# Nanobody mutations against ribosomal protein uL24

The target was the bacterial large ribosomal subunit protein uL24.

Target sequence: MAKLKLKSGDSVIVTAGDHKGMEGTVLRVFLEKNKAIVEGVNLVKKHEKPSAANPQGGITEKEAPIHISNLSLKDPKSGEATRVGYKMEGDKKVRFAKKSNQVL

Starting nanobody, numbered sequentially along the chain: QVQLQESGGGLVQPGGSLRLSCAASGFTFSTYSMSWVRQAPGEGREWVSGITADGGETDYADSVKGRFTIARDNVKNTLYLLMDSLKSDDTAVYYCAKVRRGRRYNDLNGMDSWGQGTQVTVSS

In silico complex, binder last:
Amino acid sequence: MAKLKLKSGDSVIVTAGDHKGMEGTVLRVFLEKNKAIVEGVNLVKKHEKPSAANPQGGITEKEAPIHISNLSLKDPKSGEATRVGYKMEGDKKVRFAKKSNQVL
Amino acid sequence: QVQLQESGGGLVQPGGSLRLSCAASGFTFSTYSMSWVRQAPGEGREWVSGITADGGETDYADSVKGRFTIARDNVKNTLYLLMDSLKSDDTAVYYCAKVRRGRRYNDLNGMDSWGQGTQVTVSS
Repeated sequence: MAKLKLKSGDSVIVTAGDHKGMEGTVLRVFLEKNKAIVEGVNLVKKHEKPSAANPQGGITEKEAPIHISNLSLKDPKSGEATRVGYKMEGDKKVRFAKKSNQVL
Repeated sequence: QVQLQESGGGLVQPGGSLRLSCAASGFTFSTYSMSWVRQAPGEGREWVSGITADGGETDYADSVKGRFTIARDNVKNTLYLLMDSLKSDDTAVYYCAKVRRGRRYNDLNGMDSWGQGTQVTVSS
């Protein structure tokens, strides 16, 4: 898959890997690493050991980056994964879902 | 709209058992840690137990370890607290709480949604 240009706020579907079938909103994109953070996807646990400041310790959960090759944009009409095309609306280049021709 | 609804409280004798339930809606329940928190009359809130999103990690306050069990059903979007060997000190309103992403499930300030509570009374 050539460069998939994801943006924060995009709705995506995980199409491969351990999280296949999950959906979420892109929170952040790491272009140089070809990874993104997707809300609710690829949650990892951090065990905080007991300390003087936090005698009980505890666990936090947060999303870890996922490779963008595992992601497809979600077609806003059908809700299914879609390939992306580009067209001009006025002087701006916009993305559209090839499946439904809906602007993304 | 996040909604949490506790049930299963009641009056019980010391040594008895209760199972609390918390029905969740308005958010993707299966991706959030959840906690039980209680408040006795005239007291501050006390964290009781927490559970990670997938249910794979659980933890308990020392005062309830060995007696209480937290569980979740991510298909039914329901959180549970099984309370055994109840004592008069367990008398409180019990709240279900949603833990904010990136916060510890035992940090009361990291909880962004709460239920109405269910009363548990252990009579001597």

All structures and changes in binding described here were predicted, and none was measured.

Step 1. Relative to the starting baseline, D54Q greatly weakened the predicted association. In the nanobody's CDR2 loop, D54 had formed a salt bridge with target K45. Glutamine is polar but uncharged, so losing that attraction is a likely cause, although the variant could not be placed reliably on the target.

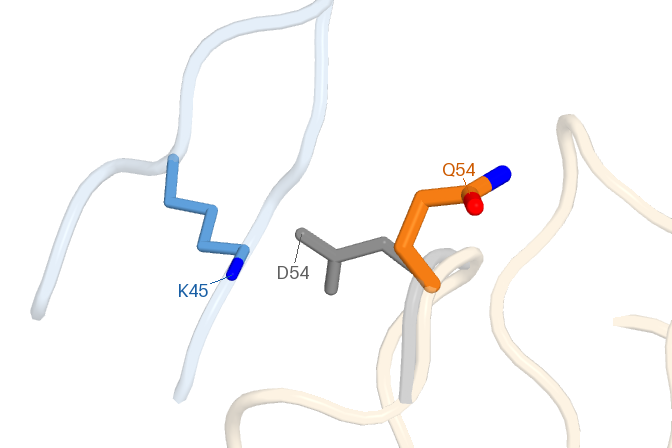
D54Q laid onto the earlier pose near target K45, with the old side chain gray, the new one orange and target residues blue. The close-ups each come from a single predicted structure, whose polar contacts are dashed; the discussion ignores those that don't recur across predictions.

Step 2. With A53S, modelled binding improved over the baseline. This CDR2 residue kept its backbone hydrogen bond to target E61, and its new hydroxyl bonded to E61 as well. A small hydrogen-bond donor suits a carboxylate, and the gain apparently outweighed the lost contact between binder E57 and target H47. A53S was carried forward.

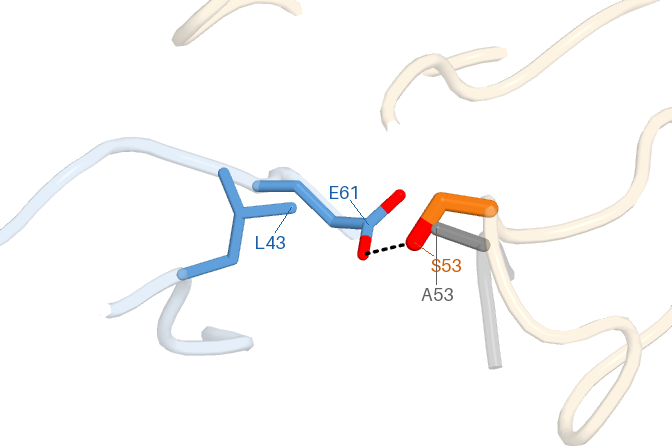
A53S beside target L43 and E61.

Step 3. The D54W mutation badly hurt predicted binding. It replaced the charged partner of target K45 with a large neutral ring, and no dependable pose emerged. Bulk may have contributed, but the similar result with glutamine points to the loss of aspartate's charge.

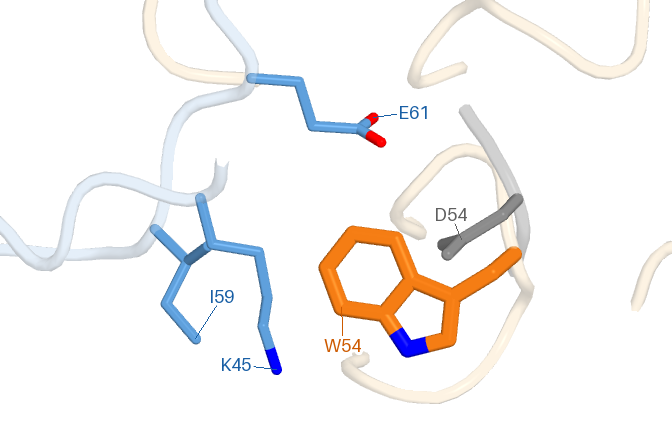
D54W with target K45, I59 and E61.

Step 4. Following G56A, the target was expected to be bound about as well as by the baseline. Both glycine and alanine at this CDR2 position only grazed target K45, so the added methyl group seemed to have little to gain or disturb. The baseline kept glycine.

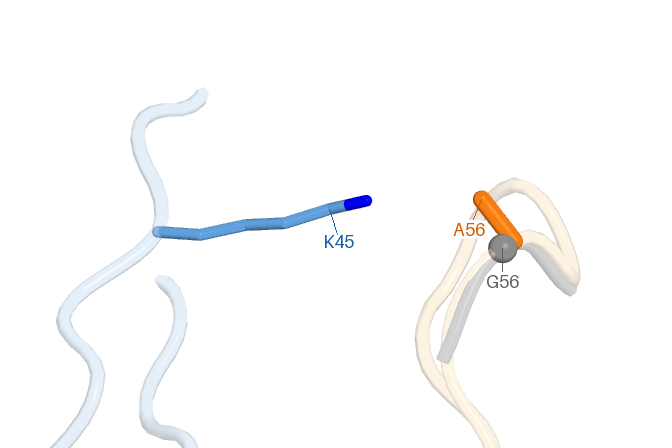
G56A near target K45.

Step 5. Compared with the baseline, G102S left the computed association essentially unaltered. This CDR3 residue still made its backbone-to-backbone hydrogen bond with target E61, an interaction that needs no particular side chain. Binder E57 stopped packing against target K45, at no evident net cost. The mutation was not kept.

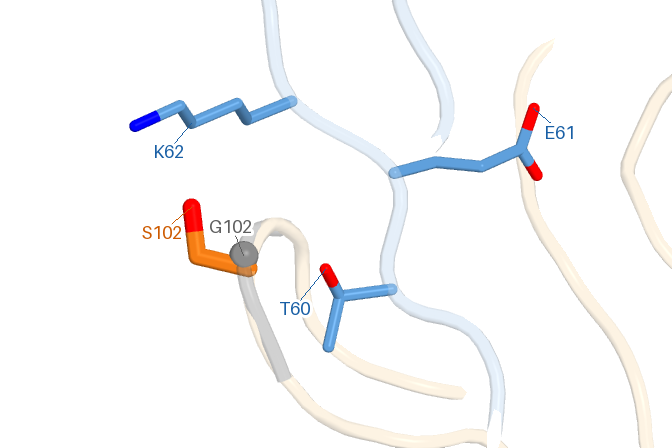
G102S alongside target T60, E61 and K62.

Step 6. With G102L, predicted binding deteriorated. The backbone bond to target E61 survived and leucine reached target K62, but binder T52 lost its contact with E61. The larger side chain may have unsettled its surroundings, a reminder that a new contact need not be a net gain.

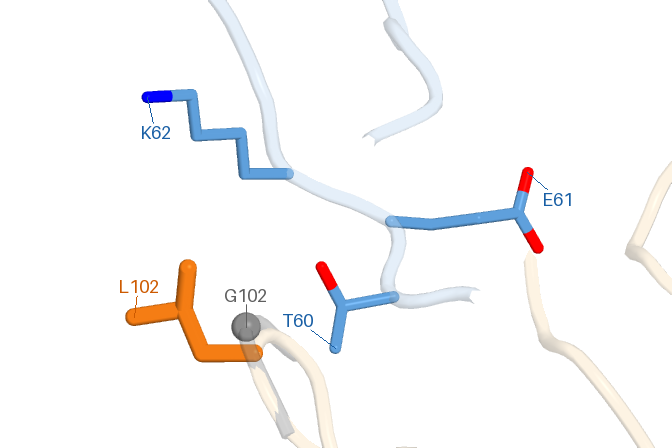
G102L alongside target T60, E61 and K62.

Step 7. The G102I mutation hurt modelled binding. The backbone bond to target E61 persisted, and the contacts did not explain the decline. Taken with serine and leucine, the result suggests that this position accommodates small residues more easily than bulky hydrophobic ones.

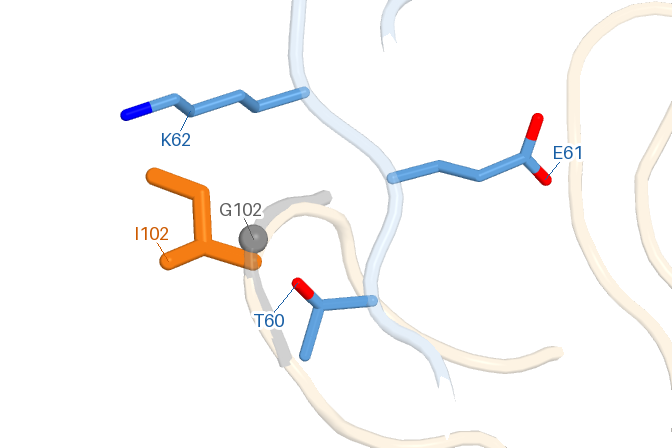
G102I alongside target T60, E61 and K62.

Step 8. After S33H, the target was predicted to be bound far worse than by the baseline. S33 in CDR1 had hydrogen-bonded to target E61, whereas the variant had no trustworthy pose. Histidine can also form hydrogen bonds, but its ring probably could not fit where the short serine had.

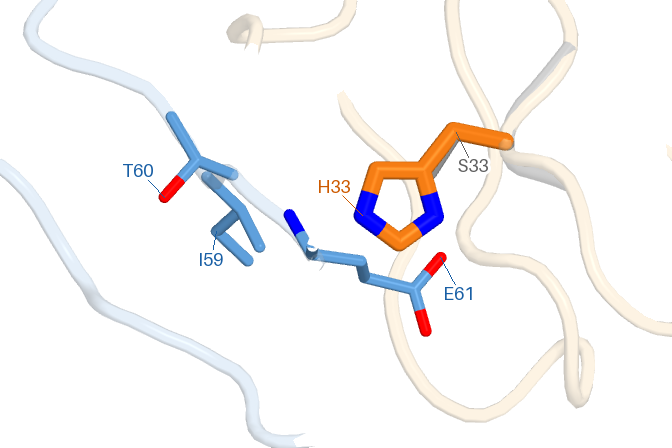
S33H laid onto the earlier pose, with target I59, T60 and E61.

Step 9. Relative to the baseline, R101M weakened the predicted association. R101 in CDR3 had lain against target L43, E61, K62 and E63 and formed a salt bridge with E63. Methionine preserved much of that packing but lost the E61 contact and the salt bridge. A long hydrophobic chain therefore seemed to replace only part of what arginine offered.

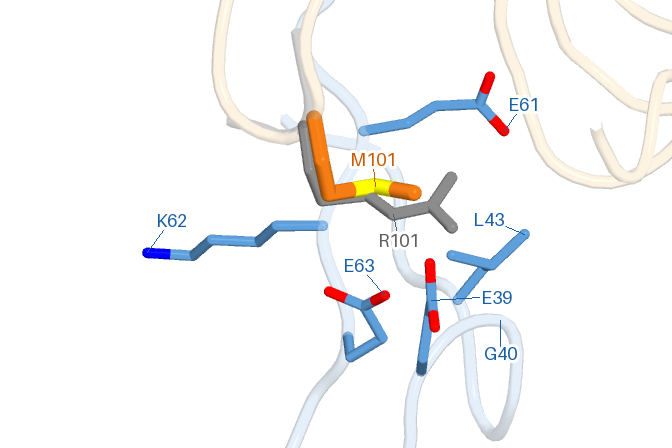
R101M among target L43, E61, K62 and E63.

Step 10. With S33R, computed binding deteriorated sharply. A positive charge might look like a good match for target E61, serine's hydrogen-bond partner, yet no reliable complex was obtained. As with histidine, the likely problem was size, since a favorable charge is of little use without room for it.

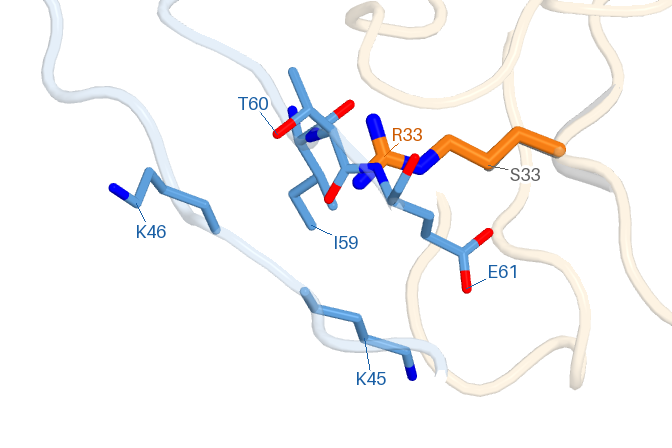
S33R laid onto the earlier pose, with target K45, I59 and E61.

Step 11. The R101P mutation severely hurt predicted binding. Proline could offer neither arginine's reach across the target strands nor its salt bridge with target E63, and the variant's placement was uncertain. Proline also restricts the backbone, which may have distorted CDR3 and would explain a larger loss than with methionine.

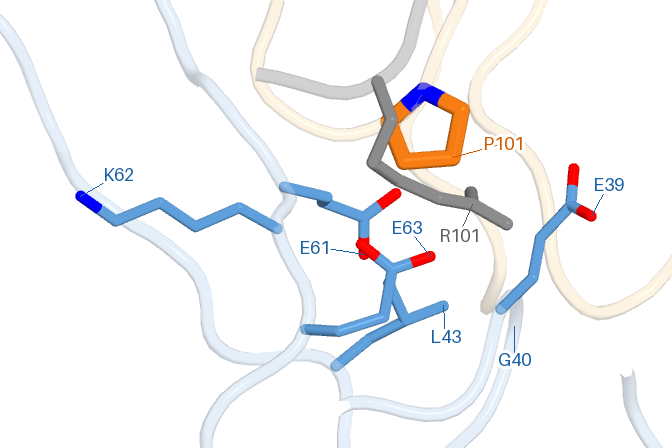
R101P among target L43, E61, K62 and E63.

Step 12. Following R104I, the target was expected to be bound better than by the baseline. R104 in CDR3 had contacted target E48, N54 and T60, with a salt bridge to E48. Isoleucine gave up the bridge and the N54 contact but nestled against target G57 and G58 while still touching E48 and T60. Binder Y105 gained contact with target G58, and binder N106 gained a hydrogen bond to target N54. In exchange, Y105 lost its backbone bond to target I59, and binder T52 lost contact with target K45. Glycines leave the backbone exposed, and a compact hydrophobic side chain may fit that surface well enough to repay these losses. R104I joined A53S in the baseline.

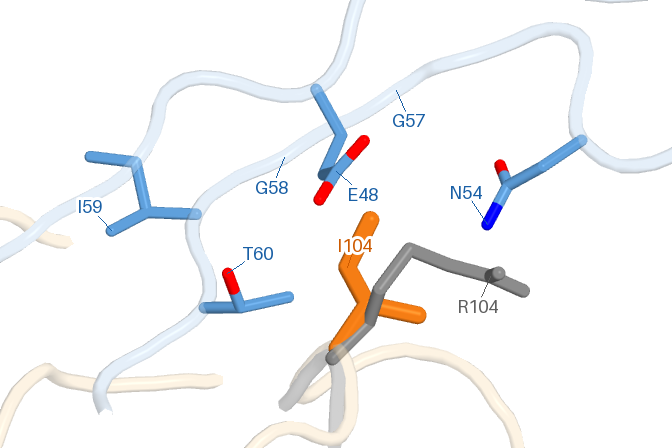
R104I with target E48, N54, G57, G58 and T60.

Step 13. Against the new baseline, I104L weakened the modelled association. Leucine picked up target N54 and I59 but lost G57. Binder Y105 also came away from target G58, although binder T52 regained target K45. Because leucine and isoleucine are isomers, the difference probably lay in shape, with isoleucine branching closer to the backbone.

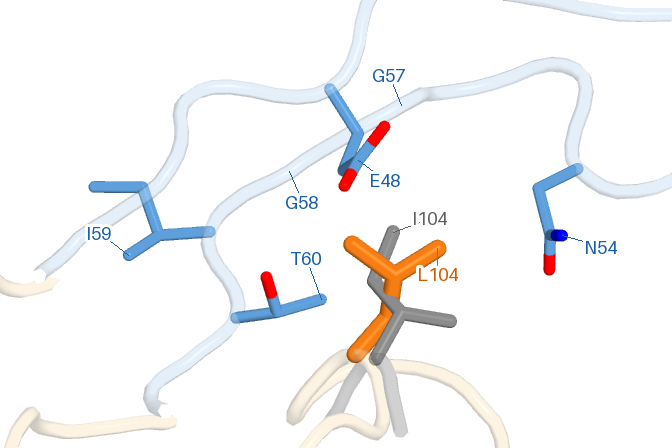
I104L with target E48, N54, G57, G58, I59 and T60.

Step 14. With Y105N, predicted binding fell far below the baseline. The CDR3 tyrosine had rested on target G58 and I59, while asparagine kept G58 and traded the I59 packing for a hydrogen bond to its backbone. Among wider shifts, binder T31, W47 and T52 lost contact with target L43, Q56 and I59, respectively, and binder D54 came close to the like-charged target E61. The ring may have helped seat the whole interface.

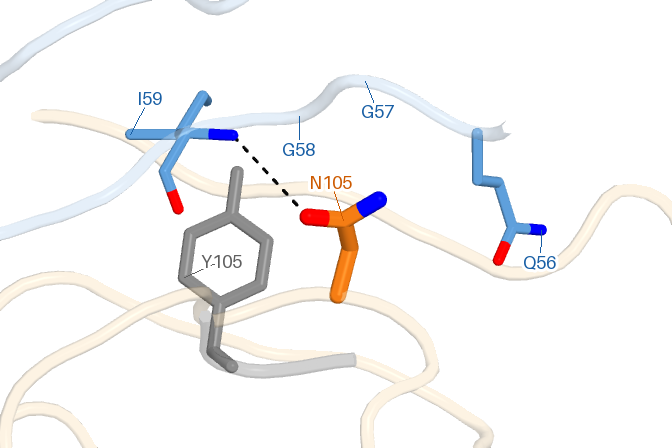
Y105N with the old binder laid onto the new pose, near target G58 and I59.

Step 15. The N106Q mutation greatly hurt computed binding. N106 in CDR3 had hydrogen-bonded to target N54 and the backbone of G57, but glutamine merely brushed that loop. Binder D59 and framework residues W47 and Y60 also lost their contacts with target Q56. The same amide, one methylene farther out, apparently no longer matched the loop's geometry.

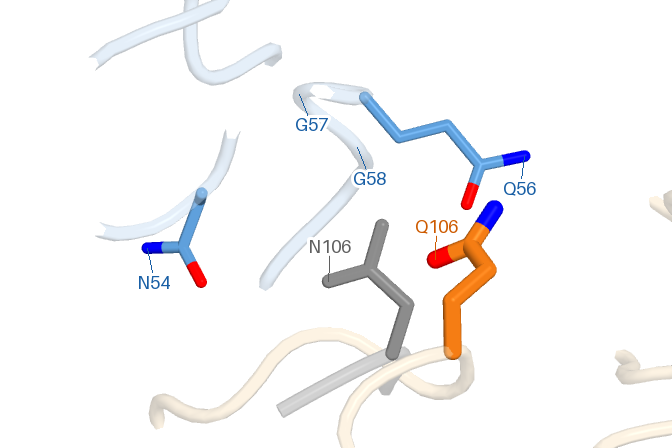
N106Q beside target N54, Q56, G57 and G58.

Step 16. After Y105S, the target was predicted to be bound much worse than by the baseline. The backbone-to-backbone bond with target I59 returned, but the packing against G58 and I59 disappeared. Binder E57 also lost its salt bridge with target K45, and binder T31 lost target L43. As with asparagine, a hydrogen bond seemed a poor substitute for the ring's broad surface.

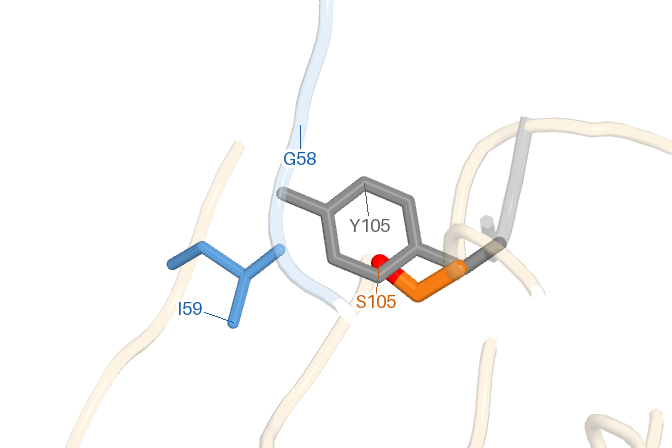
Y105S beside target G58 and I59.

Step 17. Relative to the baseline, I104E weakened the predicted association. Glutamate hydrogen-bonded to target N54, but it lost target G57 and put a negative charge beside target E48. Binder E57 and D59 also lost their bonds to target K45 and Q56, respectively. Repulsion plausibly added to the cost of giving up isoleucine's fit.

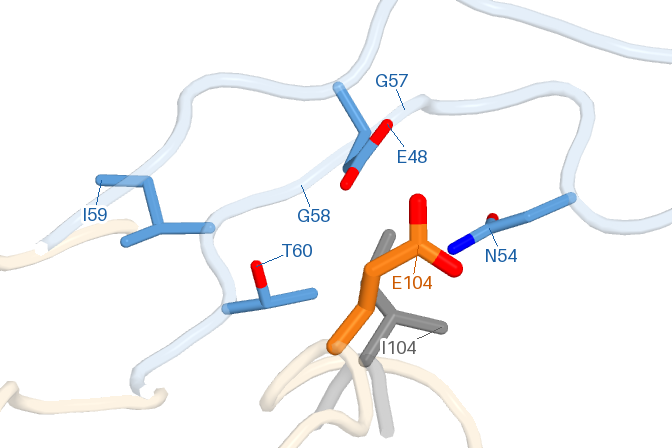
I104E with target E48, N54, G57, G58 and T60.

Step 18. With T52N, modelled binding deteriorated steeply. T52 in CDR2 had sat against target I59 and E61. Asparagine gained a hydrogen bond to E61 but left I59, and binder W47, D59 and Y60 all lost hold of target Q56. Threonine's methyl group probably suited the hydrophobic I59 better than an amide did.

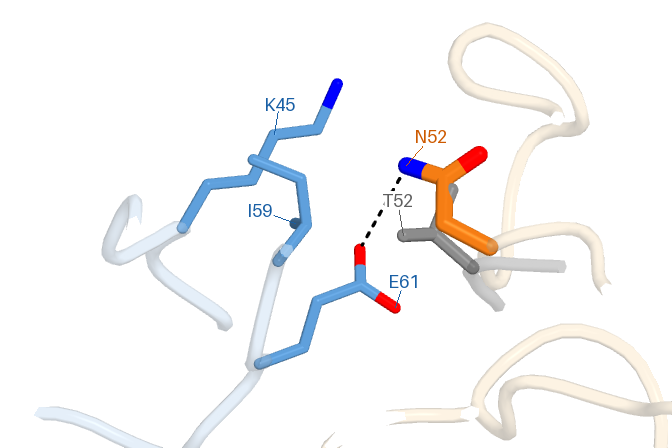
T52N with target K45, I59 and E61.

Step 19. The S53R mutation badly hurt predicted binding. S53 had bonded to target E61 through both backbone and hydroxyl, and the arginine variant could not be positioned with confidence. Since alanine and serine were both accommodated here, crowding is the likeliest explanation.

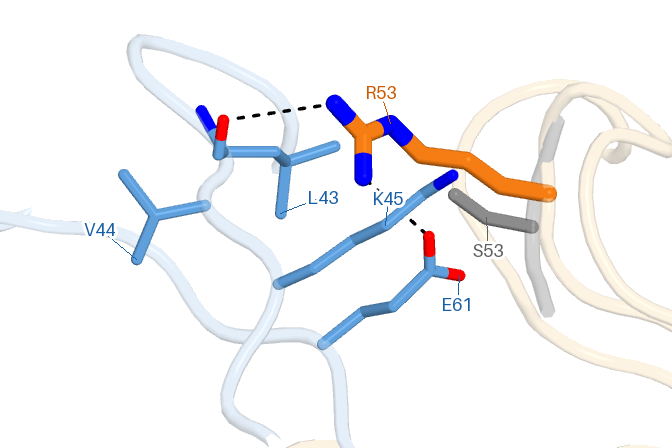
S53R with target L43, V44, K45 and E61.

The best design overall carried A53S and R104I. It was predicted to bind far better than the start, and its modelled interface was of moderate confidence.

Final sequence: QVQLQESGGGLVQPGGSLRLSCAASGFTFSTYSMSWVRQAPGEGREWVSGITSDGGETDYADSVKGRFTIARDNVKNTLYLLMDSLKSDDTAVYYCAKVRRGRIYNDLNGMDSWGQGTQVTVSS

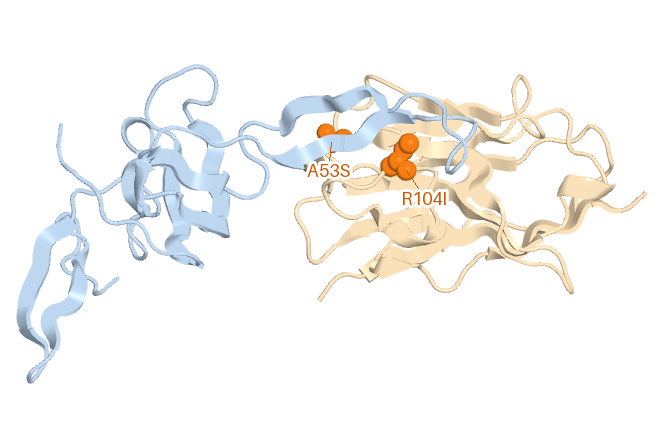
The whole final complex, with the target pale blue, the binder pale orange and the side chains from A53S and R104I as orange spheres.

The predictions favor a binder that follows the target strand from G58 to E63 and holds the loop just before it. Around target E61, they favor small hydroxyl side chains at binder positions 33 and 53, threonine at 52 to reach target I59, and glycine or serine at 102. They favor opposite charges where binder D54 meets target K45 and binder R101 meets target E63. Along target G57 to T60, they favor close packing by isoleucine at binder position 104 and the tyrosine ring at 105. Asparagine at 106 suits the target loop, whose Q56 is held by binder W47, D59 and Y60.

The predictions argue against bulk at binder positions 33, 53 and 102, against removing the charge at 54 or 101, and against an acid at 104 or a small polar residue at 105. Even conservative mutations such as I104L, N106Q and T52N lowered predicted binding, so side-chain length and branching deserve as much attention as chemical class.